The nanobody covered a largely helical face of a Fur family transcriptional regulator, together with neighboring loops and the C-terminal tail. A structure prediction model supplied every structure and outcome described here, and none was tested in an assay.

Target sequence: MHSINHRIDAYCMERGIRKSIKRNQVATVLERIHESMDAEQVWLLLKKNHFQISIGAVYQALNWLVEHGFVEKQIQSDRKFIYQLSSSELNTSSVSGNEHSL

Starting nanobody: DVQLVESGGGLVQPGGSLRLSCAYSGSTSNIYEIDWYRQAPGKERELVAGIVSLGPVFADSTNYADSVKGRFTISRDSAKNTVYLQMNSLKPEDTAVYYCNAVSIRSGSTYDYWGQGTQVTVSS

In silico complex, binder last:
């Protein structure tokens, strides 16, 4: 069980934290792209795949993922943050999936 | 550092069919979207169809311009690094140069890559 979603779900189960579909979908986008993205880019990709989510909910999911060590946040420029899976999650995700693009 | 090569264009009669190919190569790991655009002489380039792949949790997402819905189908073959545009029931109005466009993300920025285009001519 190597997907980011399974790892987040296991983490939540161990700690008695409620699961969140929105968190899992945001993490899945970051796993697929395997690159840093800002919150608007994550939001637009989820919308393009017909997932109903507000930009505010994307920020809330990203902040939770950062707080719990699944995502790293960096300042790219004035008032712009970018996000990617943490180093440990990137290594695990690379082992489990197809790394090729479309 | 991404290269796109379109092929499959040509001359066809109204009502005919063509299949365009967009072969992509180079640094392709971060490409999440391939779009087809077309440009007729004296007109602006317009989106025709697009395909987005976000991995196995999401089905591929496709979209089409209203003018081509039901006639054109976009698809992909990841093993061949190729996206196709199947064009059926072609009309003279579909005459244009067709371009593929790849969209990628790197370090929070969006990058577009373009092919050289392939001519499609629908004429009696």
């Amino acid at each position: 069980m190597h997907s980011i979603n399974h790892r987040i779900d296991a983490y939540c189960m161990e700690r008695g934290i409620r699961k969140s579909i929105k968190r899992n979908q945001v993490a899945t986008v970051l796993e697929r792209i395997h690159e840093s993205m800002d919150a608007e880019q994550v939001w637009l990709l989820l919308k393009k795949n017909h997932f109903q989510i507000s930009i505010g909910a994307v920020y809330q999911a990203l902040n939770w993922l950062v707080e719990h060590g699944f995502v790293e946040k960096q300042i790219q420029s004035d008032r712009k943050f970018i996000y990617q899976l943490s180093s440990s999650e990137l290594n695990t995700s690379s082992v489990s999936g197809n790394e090729h693009s479309l | 550092d991404v290269q796109l090569v379109e092929s499959g264009g040509g001359l066809v009669q109204p009502g005919g069919s063509l299949r365009l190919s967009c072969a992509y190569s180079g640094s392709t790991s971060n490409i999440y979207e391939i779009d087809w655009y077309r440009q007729a002489p004296g007109k602006e380039r317009e989106l025709v169809a697009g395909i987005v792949s976000l991995g196995p949790v999401f089905a591929d997402s496709t979209n089409y311009a209203d003018s081509v819905k039901g006639r054109f189908t976009i698809s992909r073959d990841s093993a061949k690094n190729t996206v196709y545009l199947q064009m059926n029931s072609l009309k003279p109005e579909d005459t244009a140069v067709y371009y593929c466009n790849a969209v990628s993300i790197r370090s929070g920025s969006t990058y577009d890559y373009w092919g050289q285009g392939t001519q499609v001519t629908v004429s009696s």

Numbering runs sequentially along each chain, without an antibody scheme. At the outset, the binder's Y32 and I105 lay against target I33, its F58 rested on target L46 and nearby residues, and its E33 formed a salt bridge with target K48. Each design was compared with the parent sequence, the best found up to that point. All mutations were in the binder.

Following V103→K and S107→R, predicted binding was enhanced. Position 103 had no steady target contact before or after, and R107 kept the backbone hydrogen bonds to target E35 and Q76. Arginine may have suited the acidic E35 nearby, but no salt bridge appeared, and the contacts did not explain the gain. Both mutations entered the parent sequence.

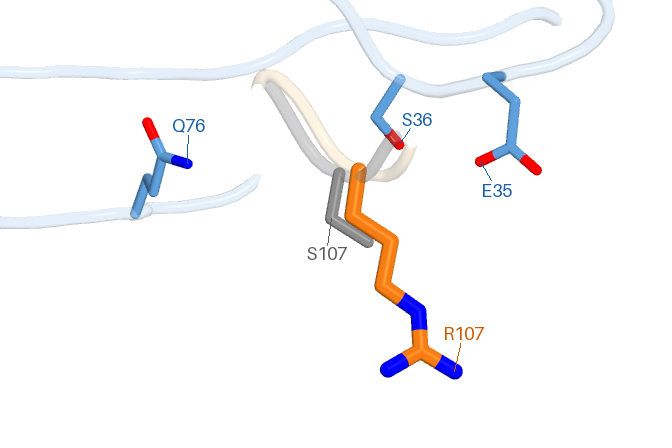
S107→R beside target E35, S36 and Q76, with the old side chain gray, the new one orange and the target blue. Only one of the repeated predictions is pictured each time, with dashes for its possible hydrogen bonds; the text follows the consensus of the predictions, so the two can differ.

Introducing P56→R, I105→V and G108→R gave a large decline in predicted binding. The model could no longer place the binder reliably. P56 had made no steady contact, but I105 had nestled against target I33, M37 and Q41, and the G108 backbone had hydrogen-bonded to target S36 and Q41. Shortening the isoleucine or crowding the glycine site could each have disturbed CDR3.

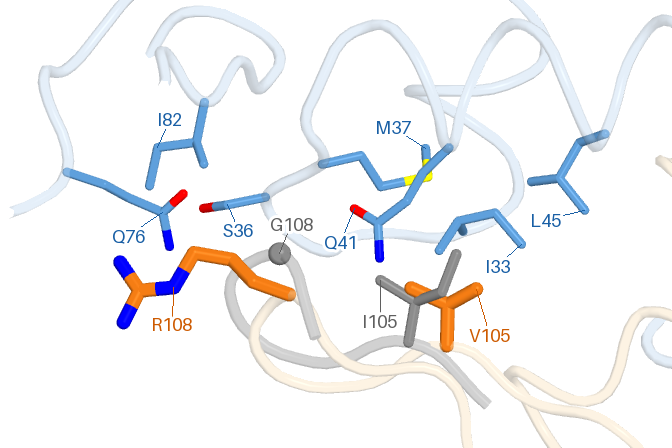
G108→R and I105→V near target I33, S36, M37 and Q41.

Against the parent sequence, N30→W with I31→D likely lost on binding by a wide margin. No dependable complex emerged. In CDR1, N30 had touched target E35, while I31 had lain against target L102 and hydrogen-bonded through its backbone to target R32. Aspartate would be a poor partner for that leucine, although the bulky tryptophan may also have contributed.

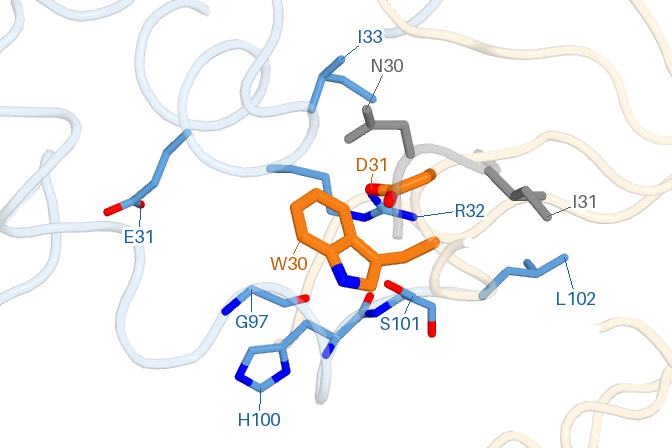
N30→W and I31→D laid onto the earlier pose, near target R32, I33 and L102.

Together, I31→S, F58→V and G108→R produced much looser predicted binding. The binder's position was again uncertain. F58 had spread across target Q25, T28, V29, L46 and N49, a patch that valine is probably too small to cover. Changes at 31 and 108 prevented assigning the loss to it alone.

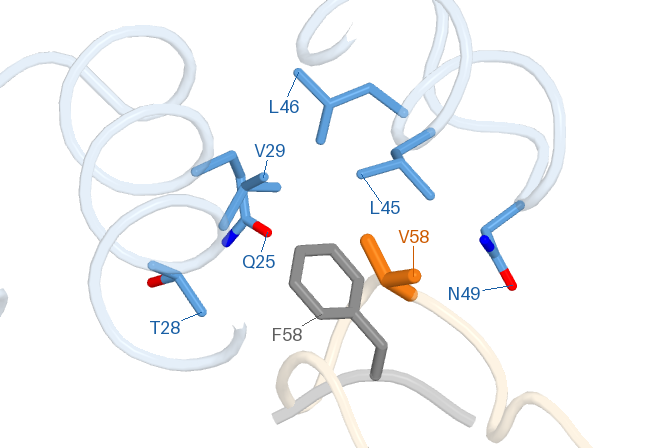
F58→V among target Q25, T28, V29, L46 and N49.

After L54→I, I105→D and R106→D, modelled binding was greatly reduced. No trustworthy arrangement remained to inspect. L54 had contacted target L45 and N49, and R106 had leaned on target E35. The aspartates would have put one negative charge on the largely nonpolar patch under I105 and another beside a glutamate, both plausibly costly.

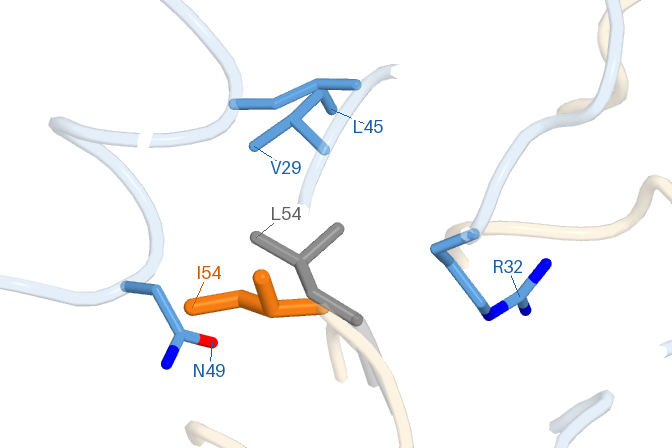
L54→I laid onto the earlier pose, near target L45 and N49.

Introducing R106→K brought no real shift in predicted binding. Lysine rested against target E35 as arginine had, suggesting that either long, basic side chain served. The parent sequence kept R106.

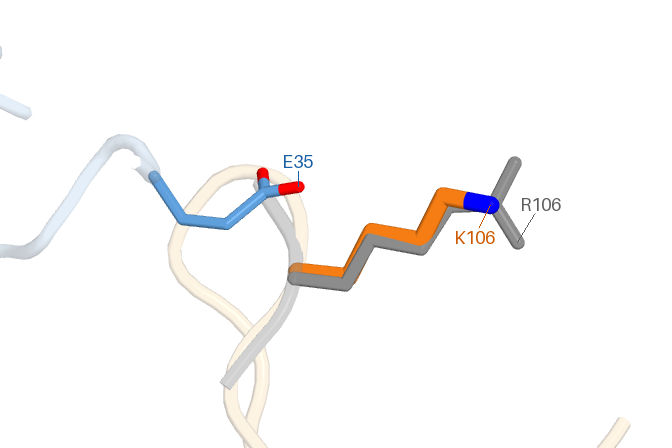
R106→K beside target E35.

Compared with the parent sequence, T110→N likely won on binding. Both threonine and asparagine hydrogen-bonded to target Q41. An amide can donate and accept hydrogen bonds and may have met the glutamine at a better angle, though the contacts showed no difference. N110 was carried forward.

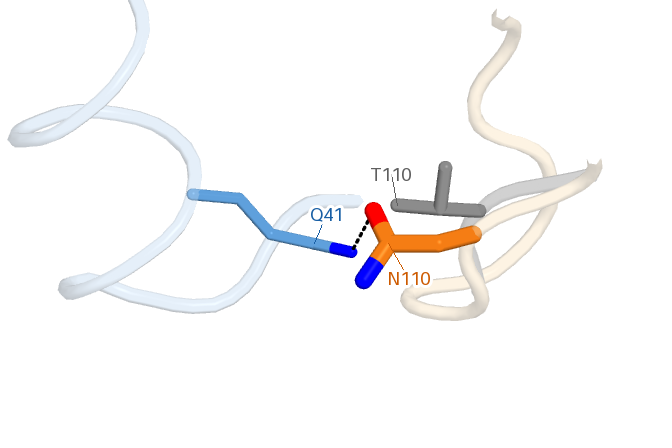
T110→N beside target Q41.

The mutations N30→K, P56→G and V57→I produced tighter predicted binding. N30 had only grazed target I33 and E35, whereas K30 hydrogen-bonded to the backbone of target S101, despite approaching the positive charge of target R32. G56 brushed R32, and I57 kept valine's contact with target T28. Elsewhere, binder N81 bonded to target S101 and binder F58 reached target F51, though F58 and L54 gave up some contacts. A firmer hold on the tail may have helped, and all three mutations were retained.

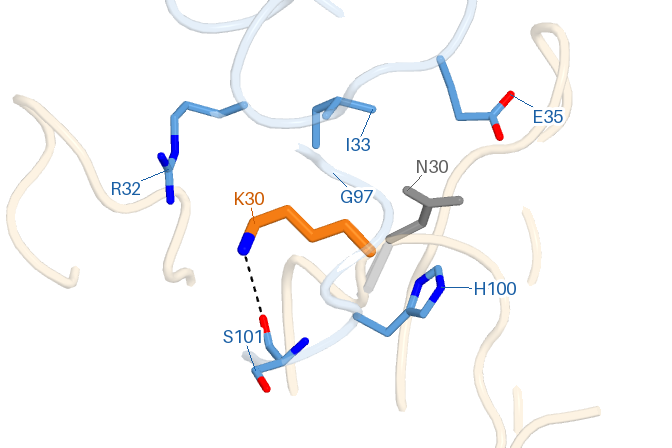
N30→K near target R32, E35 and S101.

Following S27→H, R107→Y and G108→Q, predicted binding fell sharply. Position 27 lost its faint contact with target H100, and Y107 kept the backbone bond to target E35 but not to Q76. Q108 touched target S36 and I82 and still bonded to Q41, but lacked glycine's backbone pairing with S36. The new contacts apparently could not replace those hydrogen bonds.

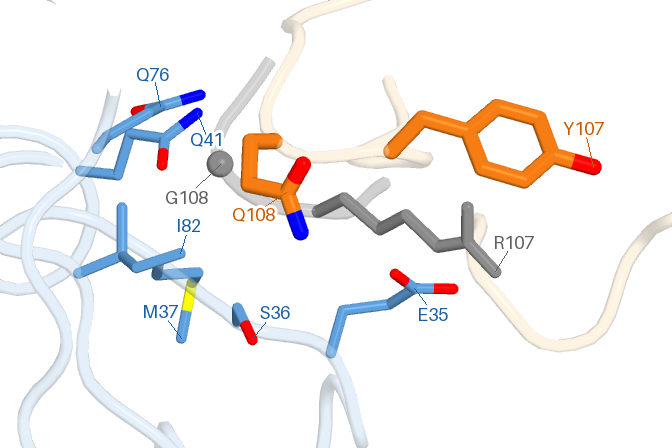
G108→Q and R107→Y near target E35, S36, Q41, Q76 and I82.

Introducing S29→V, S104→T and S109→G gave an improvement in predicted binding. V29 settled against target E35, which serine had merely skimmed. Position 104 stayed out of steady contact, and position 109 remained marginal, near target Q41. Binder S78 also gained a hydrogen bond to the backbone of target L102. Valine's closer fit was a plausible cause but was not isolated, and the parent sequence took all three mutations.

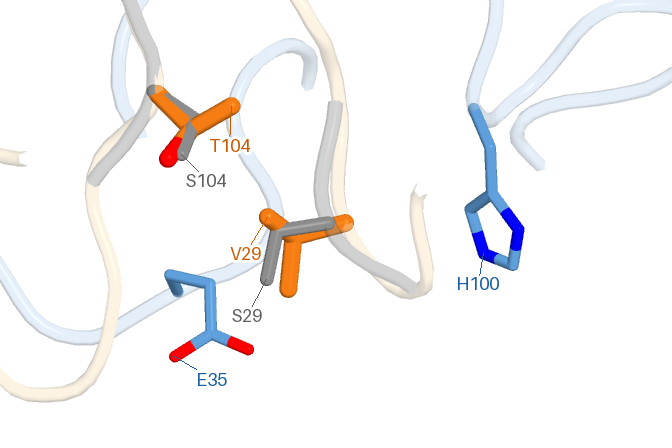
S29→V and S104→T with target E35 and H100.

Against the parent sequence, G55→E, G56→E and I57→L likely lost heavily on binding. E55 pressed against target R32 without forming a salt bridge, E56 found no steady partner, and L57 kept target T28 but lost Q25. CDR1 also lost contacts with target I33, E35 and H100. Replacing the flexible glycines may have reshaped CDR2 and shifted the neighboring loop.

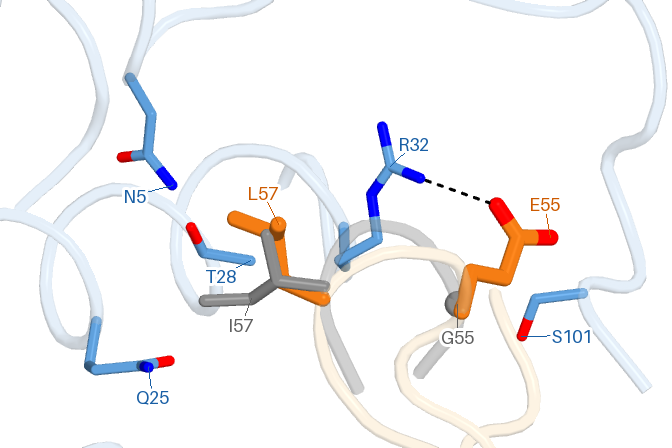
I57→L and G55→E near target Q25, T28 and R32.

T28→H in the binder produced about equivalent predicted binding. This position bonded to target H100 through its backbone, which histidine could do equally well. Binder I31 lost its contact with target L102 at no evident cost, and the parent sequence stayed unchanged.

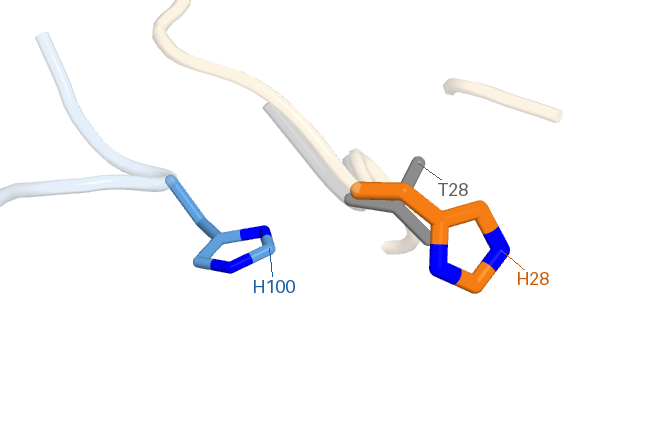
Binder T28→H beside target H100.

Following Y32→F, I105→F and N110→D, computed binding was much reduced. F32 still lay on target I33 and L45, and D110 still bonded to target Q41. F105, however, touched target L45 in place of I33, and binder R106 lost target E35. The larger ring may have displaced CDR3, although the missing hydroxyl or added charge could also have mattered.

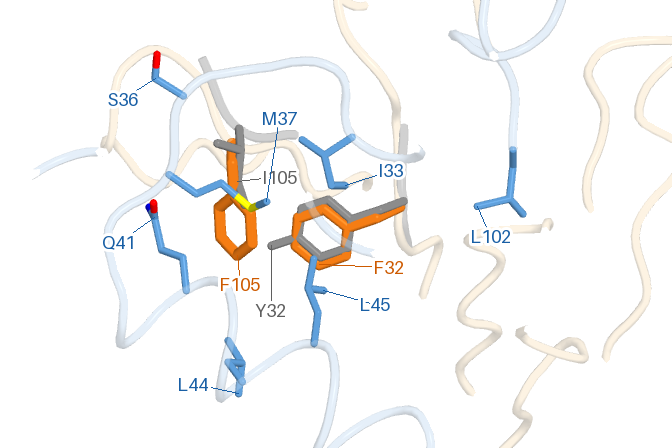
I105→F and Y32→F near target I33, M37, Q41 and L45.

Introducing I31→Y alone caused a large decline in predicted binding. Isoleucine had sat against target L102, whereas tyrosine only grazed S101 and L102. Binder T28, V29 and K30 lost contacts with target H100, E35 and S101, respectively. Since losing the L102 contact had been tolerated with T28→H, the likelier cause was a wider disturbance of CDR1 by the ring.

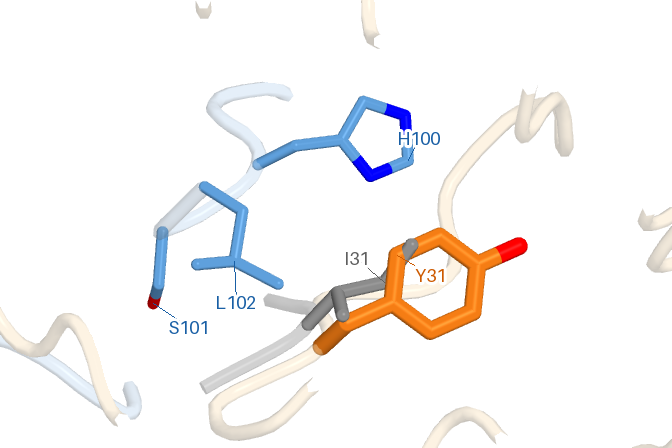
I31→Y beside target H100, S101 and L102.

Relative to the parent sequence, S53→T, G55→S and A59→H likely lost on binding, and by a long way. T53 and S55 gained backbone hydrogen bonds to target R32, while position 59 stayed at the fringe of target N49. However, positions 53 and 24 lost their side-on contact with target L102, and CDR1 let go of target H100 and E35. The added bonds seemed to come at the expense of the tail.

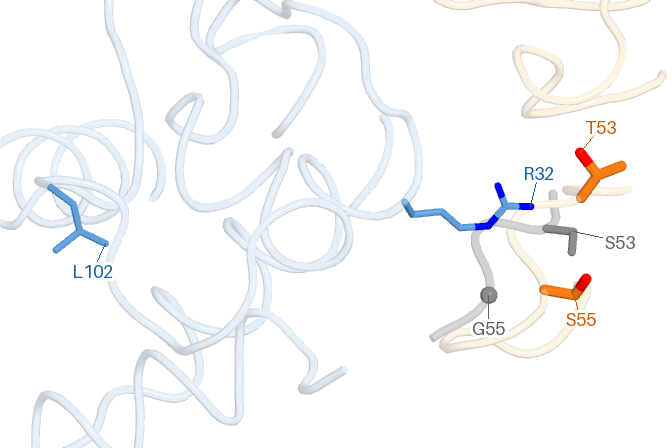
S53→T and G55→S near target R32 and L102.

Combining L54→Q, R107→Y and G108→Y produced far looser predicted binding. The model found no convincing placement. L54 had covered target I33 and L45, a nonpolar surface less suited to glutamine, and the tyrosines added rings where CDR3 had bonded through its backbone to target E35, S36, Q41 and Q76. Either change could have been responsible.

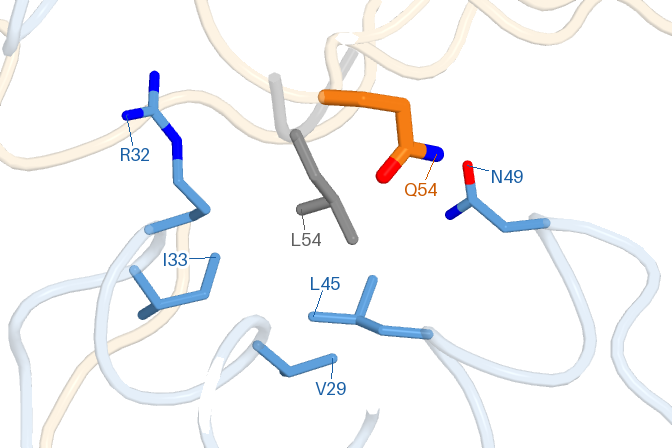
L54→Q laid onto the earlier pose, near target R32, I33 and L45.

The best design overall carried S29→V, N30→K, P56→G, V57→I, V103→K, S104→T, S107→R, S109→G and T110→N. It was predicted to bind far better than the starting nanobody, with a confidently modelled interface.

Final sequence: DVQLVESGGGLVQPGGSLRLSCAYSGSTVKIYEIDWYRQAPGKERELVAGIVSLGGIFADSTNYADSVKGRFTISRDSAKNTVYLQMNSLKPEDTAVYYCNAKTIRRGGNYDYWGQGTQVTVSS

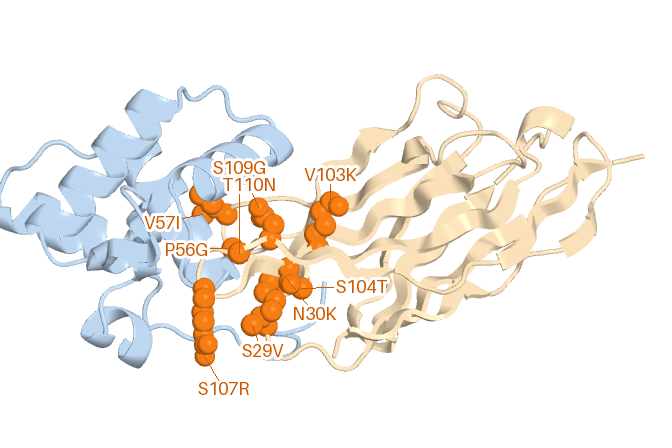
The final complex, with the target pale blue, the binder pale orange and the side chains that differ from the start as orange spheres.

For this target, the predictions favored nonpolar cover over the helical face: binder Y32, L54 and I105 around target I33, M37 and L45, and binder F58 over target V29, L46 and F51. Binder E33 supplied the countercharge to target K48. In CDR3, they favored arginine or lysine at 106 beside target E35, asparagine over threonine at 110 for target Q41, and R107 and G108 bonding through their backbones. The target's tail was held by binder I31 and S53 against L102, with hydrogen bonds from CDR1 and the framework.

The clearest change to avoid was tyrosine at binder position 31. Every design that replaced I105, G108, L54 or G55 also fared much worse, though always with accompanying mutations. The predictions therefore favored keeping these glycines and well-fitted aliphatic side chains, and were unfavorable to designs that put acidic residues against the nonpolar patches or beside target E35.